The target is a transglycosylase SLT domain-containing protein from an unclassified Mesorhizobium.

Target sequence: MHCAAAPERTRETFKAFATCQASLYGLEPVLAHAVMEIESRFDPAVRGADGEIGLMQVMPATARMLGFRGSPEELGEPATNIAFGVRYPAQEKCGTAASKTLRSG

Starting minibinder: ELRREMRKLAIVALVEVKGLDDEELEEKAEELADLRKKLGPEAFEEVFRVVRETAKEEAPDAVDDLERVYRRIVR

Structure prediction before any mutation:
């Protein structure tokens, strides 16, 4: 499955892309949507006091650990930010594979 | 950063409550109670409210399980 980002920068397009990203990892879309609501109020320009970036308030060091190779400005782009923001909790859940997650496979 | 990480951990734990039996739910409630202690009750309440409201719109079948776990966290 491949996720496509809509060009509009709206709450609805951010939620739709996050839904697709969450599906790639078998995670509930509610997770990503709630994170964005709490951490950025769906504003991709938000920057945190400790250097957190964007919609899901991703640390650049966390993104690099997960394979991101671009600039902080690129990490702030909505699709990029959501992709790495979802990937981090997915990696944590894979480490607890005994979890009774909603995994259908 | 630490508080932001705790909020994200709480969100992850809350979305996992769907379909848990009583023993599993008790274990999850203990995890969430620890997170609530670290975050503080006010910050935890905001996280819970946002997750519940999001679930009401997008995954309404999870709302009862969220309410079940909440009662165990705050008893």
């Amino acid at each position: 499955m491949h996720c496509a980002a809509a060009p509009e920068r709206t709450r609805e397009t951010f939620k739709a892309f996050a839904t697709c990203q969450a599906s790639l990892y078998g995670l509930e879309p509610v997770l990503a949507h709630a994170v964005m609501e709490i951490e950025s109020r769906f504003d991709p320009a938000v920057r945190g006091a400790d250097g957190e970036i964007g919609l899901m308030q991703v640390m650049p060091a966390t993104a690099r650990m997960l394979g991101f190779r671009g600039s902080p400005e690129e990490l702030g782009e909505p699709a990029t930010n959501i992709a790495f923001g979802v990937r981090y909790p997915a990696q944590e859940k894979c480490g607890t594979a005994a979890s009774k997650t909603l995994r259908s496979g | 950063e630490l508080r932001r990480e705790m909020r994200k951990l709480a969100i992850v734990a809350l979305v996992e409550v769907k379909g848990l039996d009583d023993e599993e739910l008790e274990e999850k409630a203990e995890e969430l109670a620890d997170l609530r202690k670290k975050l503080g009750p006010e910050a935890f309440e905001e996280v819970f409210r946002v997750v519940r409201e999001t679930a009401k719109e997008e995954a309404p079948d999870a709302v009862d399980d969220l309410e079940r776990v909440y009662r165990r966290i705050v008893r």

All structures and binding effects here, however plausible, were computed rather than measured.

## Trial 1

K8A/E16D/L20V was evaluated against the starting design, and the predicted effect on binding was unfavorable. Binder K8, in helix 1, had packed against target E39 and hydrogen-bonded to the backbone of target M56 and Q57. Alanine did neither, a likely cost since the other two positions made no lasting contact. The pose shifted, with binder R3 partly replacing R4.

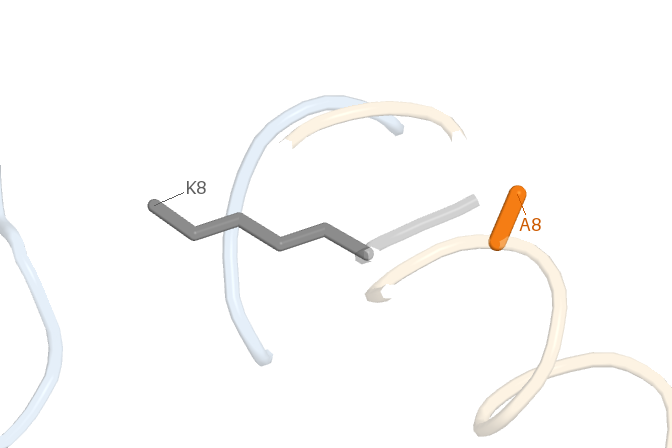
K8A, with the old binder overlaid on the new pose (old side chain gray, new orange; target residues, blue in the close-ups, are too distant to appear). Throughout, dashed lines are the polar contacts of just the one model drawn; the text follows the consensus of the predictions, so the two can differ.

## Trial 2

Modeling suggested that E57D/E58I greatly loosened binding. Binder E58, in helix 3, had formed a salt bridge with target K15 and a hydrogen bond with target H33, while binder E57 only grazed that lysine. Isoleucine could make neither bond, but no reliable pose emerged to show what had happened.

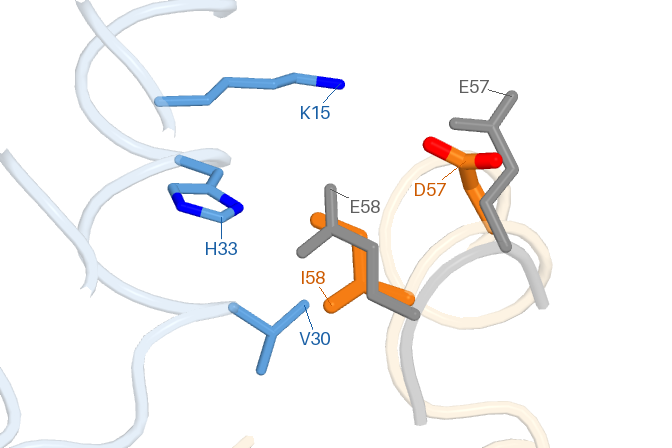
E58I and E57D with target K15, V30 and H33.

## Trial 3

With E24R/T54S/E58K, the predicted hold was neither tighter nor looser, and the incumbent stayed. Binder S54 packed against target V30 as threonine had, and position 24 remained outside the interface. Binder K58 still lay against target H33 but lost both of the glutamate's polar bonds, suggesting that they were dispensable here.

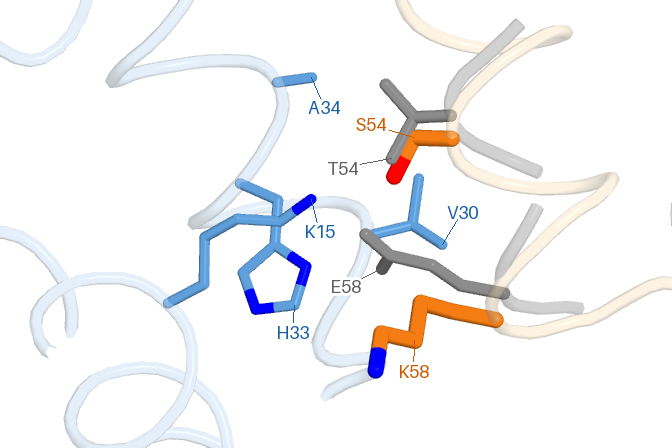
E58K and T54S with target K15, V30, H33 and A34.

## Trial 4

The binder was altered by R7A/K8Q/I11T, and its modeled grip loosened. Binder I11 had filled a hydrophobic patch of target L31, A34, V35 and I38; the smaller, polar threonine only brushed L31. Binder R7's salt bridge to target E39 and binder K8's hydrogen bonds also vanished, and the pose shifted. Any of these losses could have contributed.

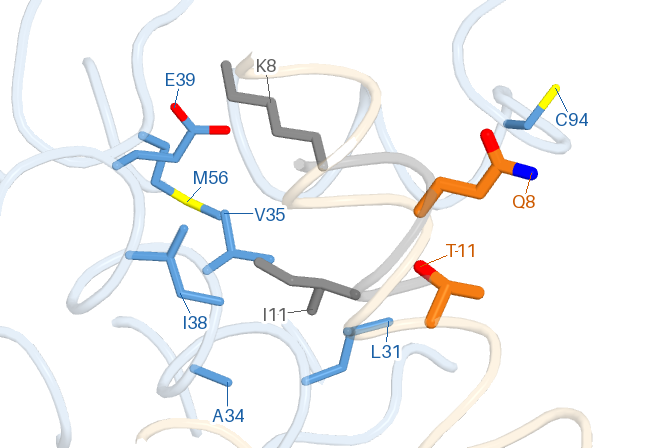
I11T and K8Q with target L31, A34, V35, I38, E39 and M56.

## Trial 5

K18D/L20I/A55P worsened predicted binding sharply. Binder loop positions 18 and 20 had no stable contacts before or after, and position 55 touched the target only lightly. Proline lacks the backbone NH that a helix needs, so it may have distorted helix 3, consistent with nearby binder E58 losing its contacts with target K15 and H33.

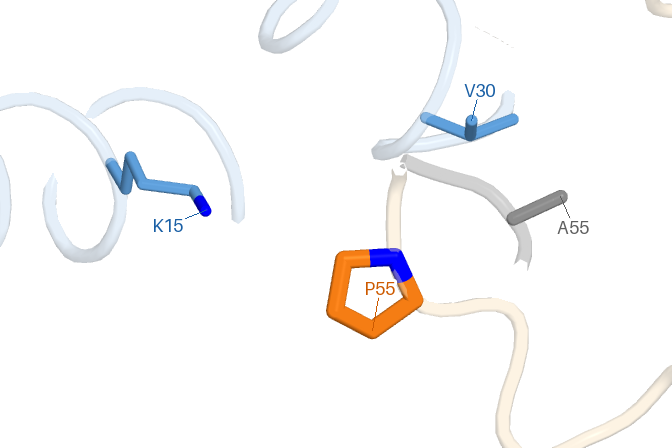
A55P with target K15 and V30.

## Trial 6

Through M6K/V12A, computed affinity rose, and this design became the incumbent. Binder position 6 made no lasting contact as either residue, while alanine at 12 gave up most of valine's packing against target L31. The contacts did not explain the gain. Alanine's smaller size and stronger helix preference may have helped helix 1 settle.

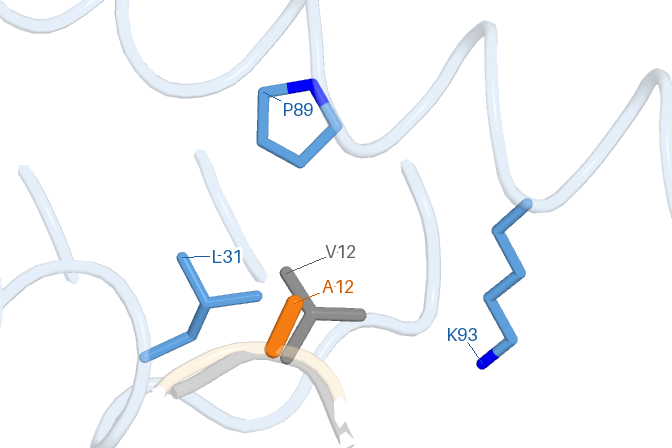
V12A with target L31, P89 and K93.

## Trial 7

The predicted verdict on E1M/A12V/E16R was unfavorable. Binder V12 regained its packing against target L31, and binder R16 added a salt bridge to target E28. However, methionine lost the backbone hydrogen bond that binder E1 made to target E52 in the incumbent. That loss or the returning valine may have outweighed the added contacts.

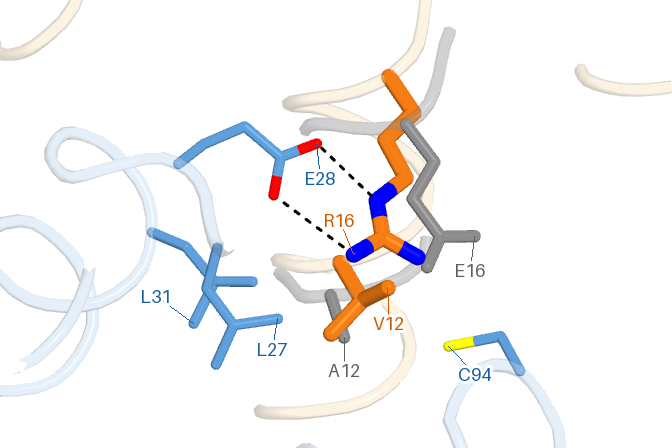
E16R and A12V with target L27, E28 and L31.

## Trial 8

The modeled complex indicated that E1A/V15L bound more loosely than the incumbent. Binder A1 still hydrogen-bonded through its backbone, now to target D50 as well as E52. In helix 1, binder V15 had nestled against target E28, V30 and L31, whereas leucine kept only the last two. The site may suit the more compact valine.

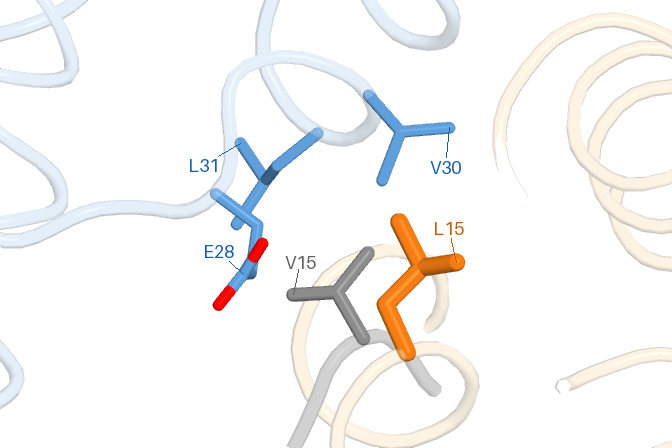
V15L with target E28, V30 and L31.

## Trial 9

R7Y/E58Q left the predicted hold looser. Binder Y7 packed against target I38 in place of arginine's salt bridge to target E39. Binder Q58 kept only its packing against target H33, and a new salt bridge joined binder K18 to target E28. Since trial 3 had tolerated similar losses at 58, position 7 was the likelier cause.

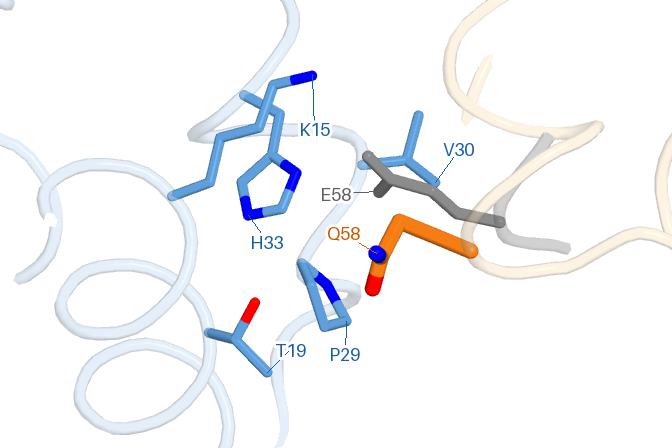
E58Q with target K15, P29, V30 and H33.

## Trial 10

After R4Y/I11V/V50W, the modeled grip was far weaker. Binder R4 had formed salt bridges with target E39 and E52. Binder I11 and V50, from helices 1 and 3, had both covered target A34 and I38. Shrinking one and greatly enlarging the other may have spoiled that shared fit, but the pose was too uncertain to assign blame.

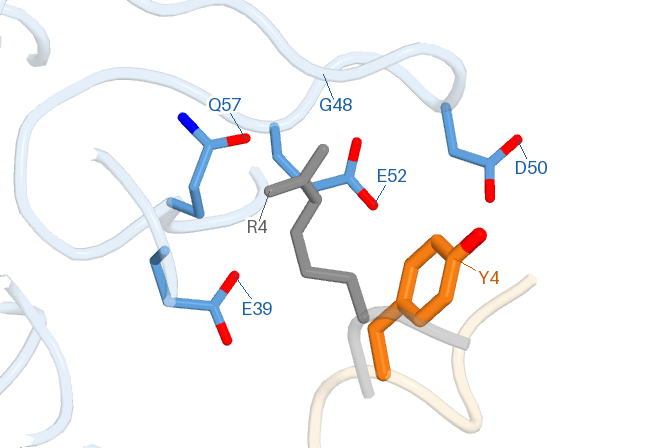
R4Y with target E39, D50, E52 and Q57.

## Trial 11

E1K/I11L/T54I reduced predicted binding. The binder adopted a different pose, in which its L11 reached only target L31 and its I54 moved from target V30 to A34 and E37. Binder K1 lost the backbone hydrogen bond to target E52. Leucine is about as hydrophobic as isoleucine, so shape may have mattered at position 11.

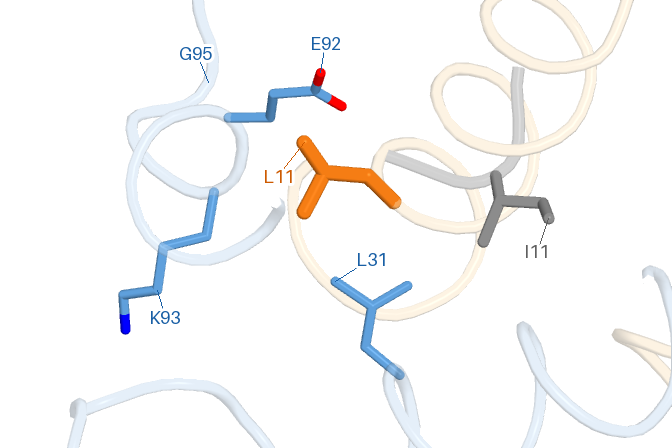
I11L, with the old binder overlaid on the new pose, beside target L31, E92 and K93.

## Trial 12

With E1N/V15L/E58W, computed affinity fell steeply. Binder W58 spread over target T19, P29 and H33 and kept a hydrogen bond to H33, while binder E57 took over the salt bridge to target K15. Binder L15 again missed target E28, and binder N1 lost the bond to target E52. The broader contact at 58 evidently did not compensate.

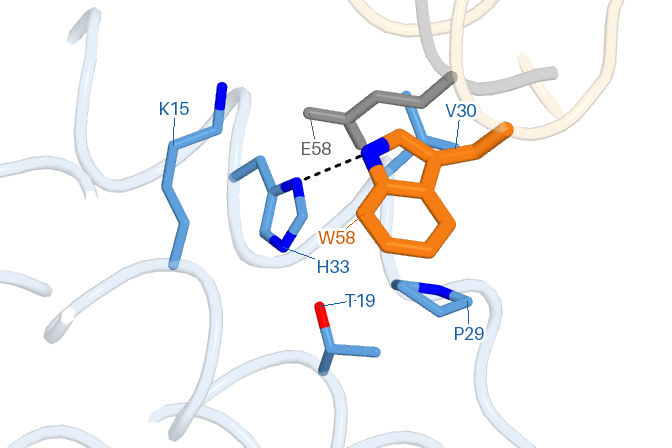
E58W with target K15, T19, P29 and H33.

## Trial 13

E1N/R4E/A55Q was evaluated, and the predicted effect was neutral, leaving the incumbent in place. Binder E4 kept arginine's packing against target E39, E52 and Q57, although like charges replaced its salt bridges. Binder N1 made backbone hydrogen bonds to target D50 and E52, and binder Q55 packed against target V30. Either these gains offset the repulsion, or charge mattered little at position 4.

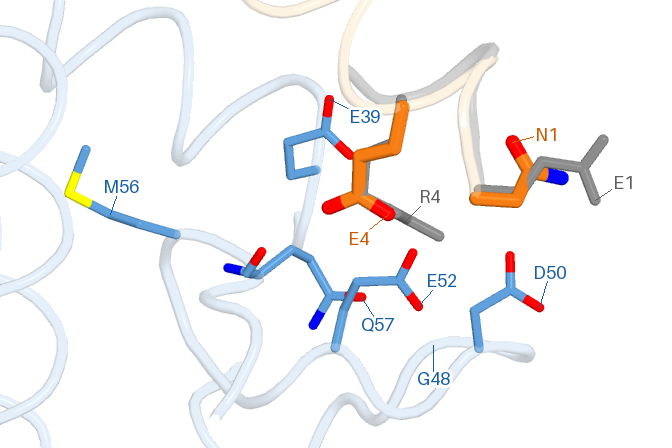
R4E and E1N with target E39, D50, E52 and Q57.

## Trial 14

In the modeled complex, T54A/E58L loosened binding substantially. Binder A54 retained little of threonine's contact with target V30. Binder L58 packed against target P29, V30 and H33 but gave up glutamate's polar bonds. Both changes removed polar groups from the same face of helix 3, and their effects could not be separated here.

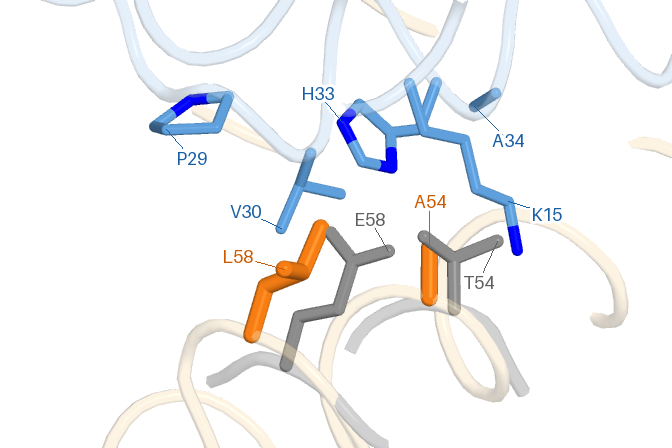
E58L and T54A with target K15, P29, V30 and H33.

## Trial 15

E1A/E58L left the predicted hold about the same, and the incumbent stayed. Binder A1 only skimmed target D50, losing the bond to E52. Binder L58 packed as in trial 14, but binder T54 was present and now also met target H33. The contrast implicated T54A in the earlier drop, alone or combined with leucine, although E1A could have compensated here.

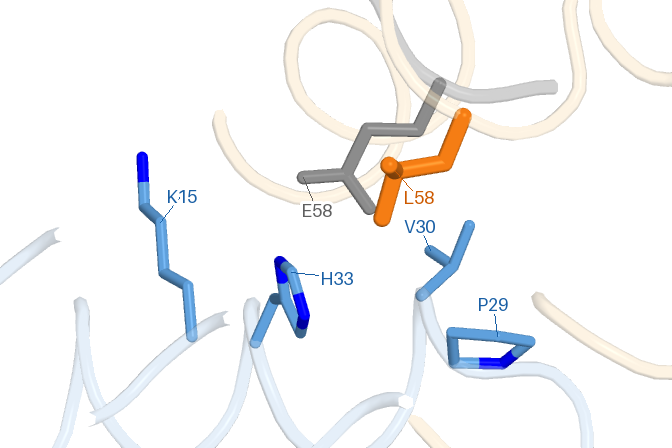
E58L with target K15, P29, V30 and H33.

## Trial 16

The binder was altered by E1D/R4I/T54N, its predicted grip tightened, and it became the incumbent. Binder N54 kept the packing against target V30 and added a hydrogen bond to target E37, a plausible source of the gain. Binder I4 packed against target E39 and E52 without salt bridges, again suggesting that position 4 needed no positive charge. Binder D1 behaved like glutamate, while binder K8's packing moved from target E39 to V35. No mutation was tested alone.

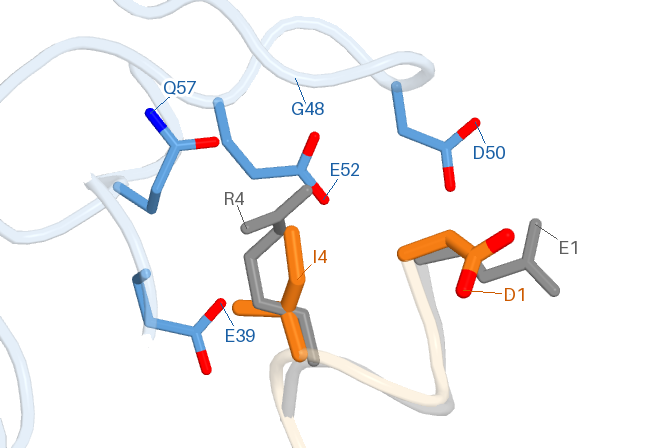
R4I and E1D with target E39, D50, E52 and Q57.

## Trial 17

R7Q/K8E/D21S worsened predicted binding. Binder Q7 lost the salt bridge to target E39, and binder E8 brought a negative charge near that same glutamate while losing the hydrogen bonds to the backbone of target M56 and Q57. Binder position 21 stayed clear of the interface. New bonds from binder N54 and E57 to target K15 apparently could not make up for the two lost cations.

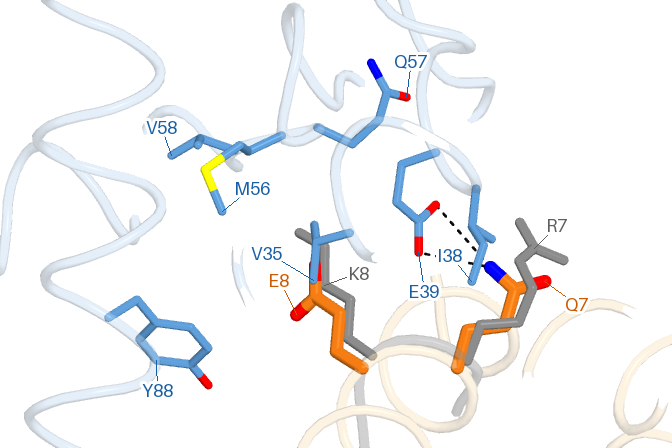
K8E and R7Q with target I38, E39, M56 and Q57.

## Trial 18

Under D1M/K8L/E26K, computed affinity dropped markedly. Binder L8 packed against target Y88 and P89 but, lacking lysine's amino group, could not bond to the backbone of target M56 and Q57. Binder M1 lost the bond to target E52, and position 26 made no lasting contact. Hydrophobic packing seemed a poor substitute for the lysine's interactions.

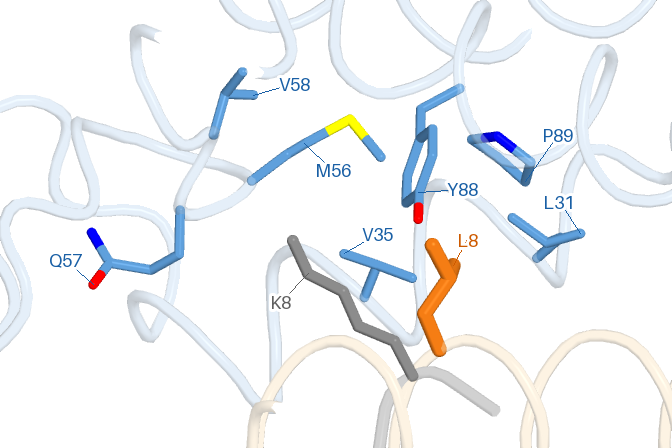
K8L with target M56, Q57, Y88 and P89.

## Trial 19

The prediction for R7W/A59V was strongly unfavorable. Like tyrosine before it, binder W7 traded the salt bridge to target E39 for packing against I38. Binder D1 lost its bond to target E52 and binder I4 its contact with target E39, suggesting that the bulky ring disturbed the start of helix 1. Binder loop position 59 remained marginal to the interface.

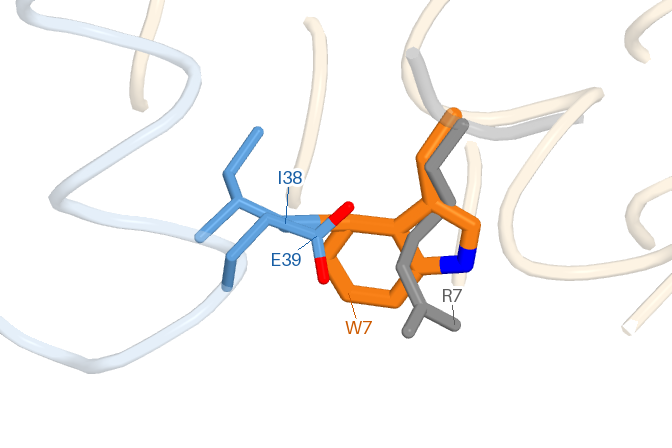
R7W with target I38 and E39.

## What the predictions favor

The best design came from trial 16 and carried E1D/R4I/M6K/V12A/T54N. Its predicted binding was far better than that of the start, with a confidently modeled interface.

Final sequence: DLRIEKRKLAIAALVEVKGLDDEELEEKAEELADLRKKLGPEAFEEVFRVVRENAKEEAPDAVDDLERVYRRIVR

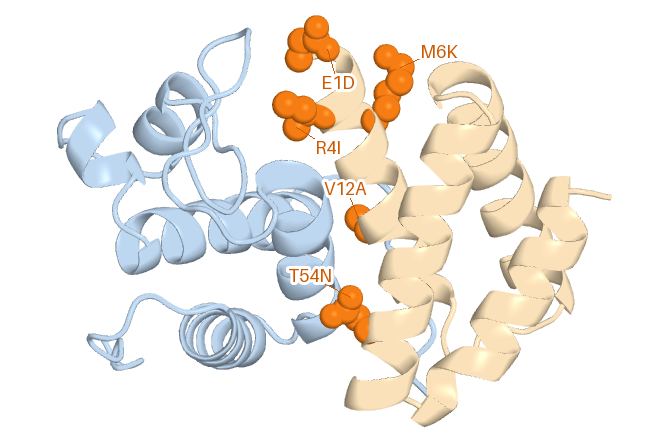
The final complex, with the target pale blue, the binder pale orange and side chains that differ from the start as orange spheres.

The predictions favor compact, branched hydrophobic side chains over the target's V30, L31, A34, V35 and I38, supplied by binder I11, V15, V47 and V50. Beside this core they favor two cations: binder R7 paired with target E39, and binder K8 reaching the backbone of target M56 and Q57. Every design that replaced R7, K8, I11 or V15 fared worse, though each carried other mutations too.

On helix 3, a small polar residue appears to suit position 54, with asparagine touching target V30 and bonding to target E37. Binder E46 and E58 paired with target R41 and K15, although position 58 tolerated lysine or leucine in some combinations. Position 4 appears to need packing against target E39 and E52 more than a particular charge, and alanine sufficed at 12.

The predictions argue against proline within helix 3, reshaping the hydrophobic core, and trading the cations at 7 and 8 for aromatic, aliphatic or acidic side chains. Designs that put a large aromatic residue at the interface consistently lost predicted affinity, even when it made new contacts.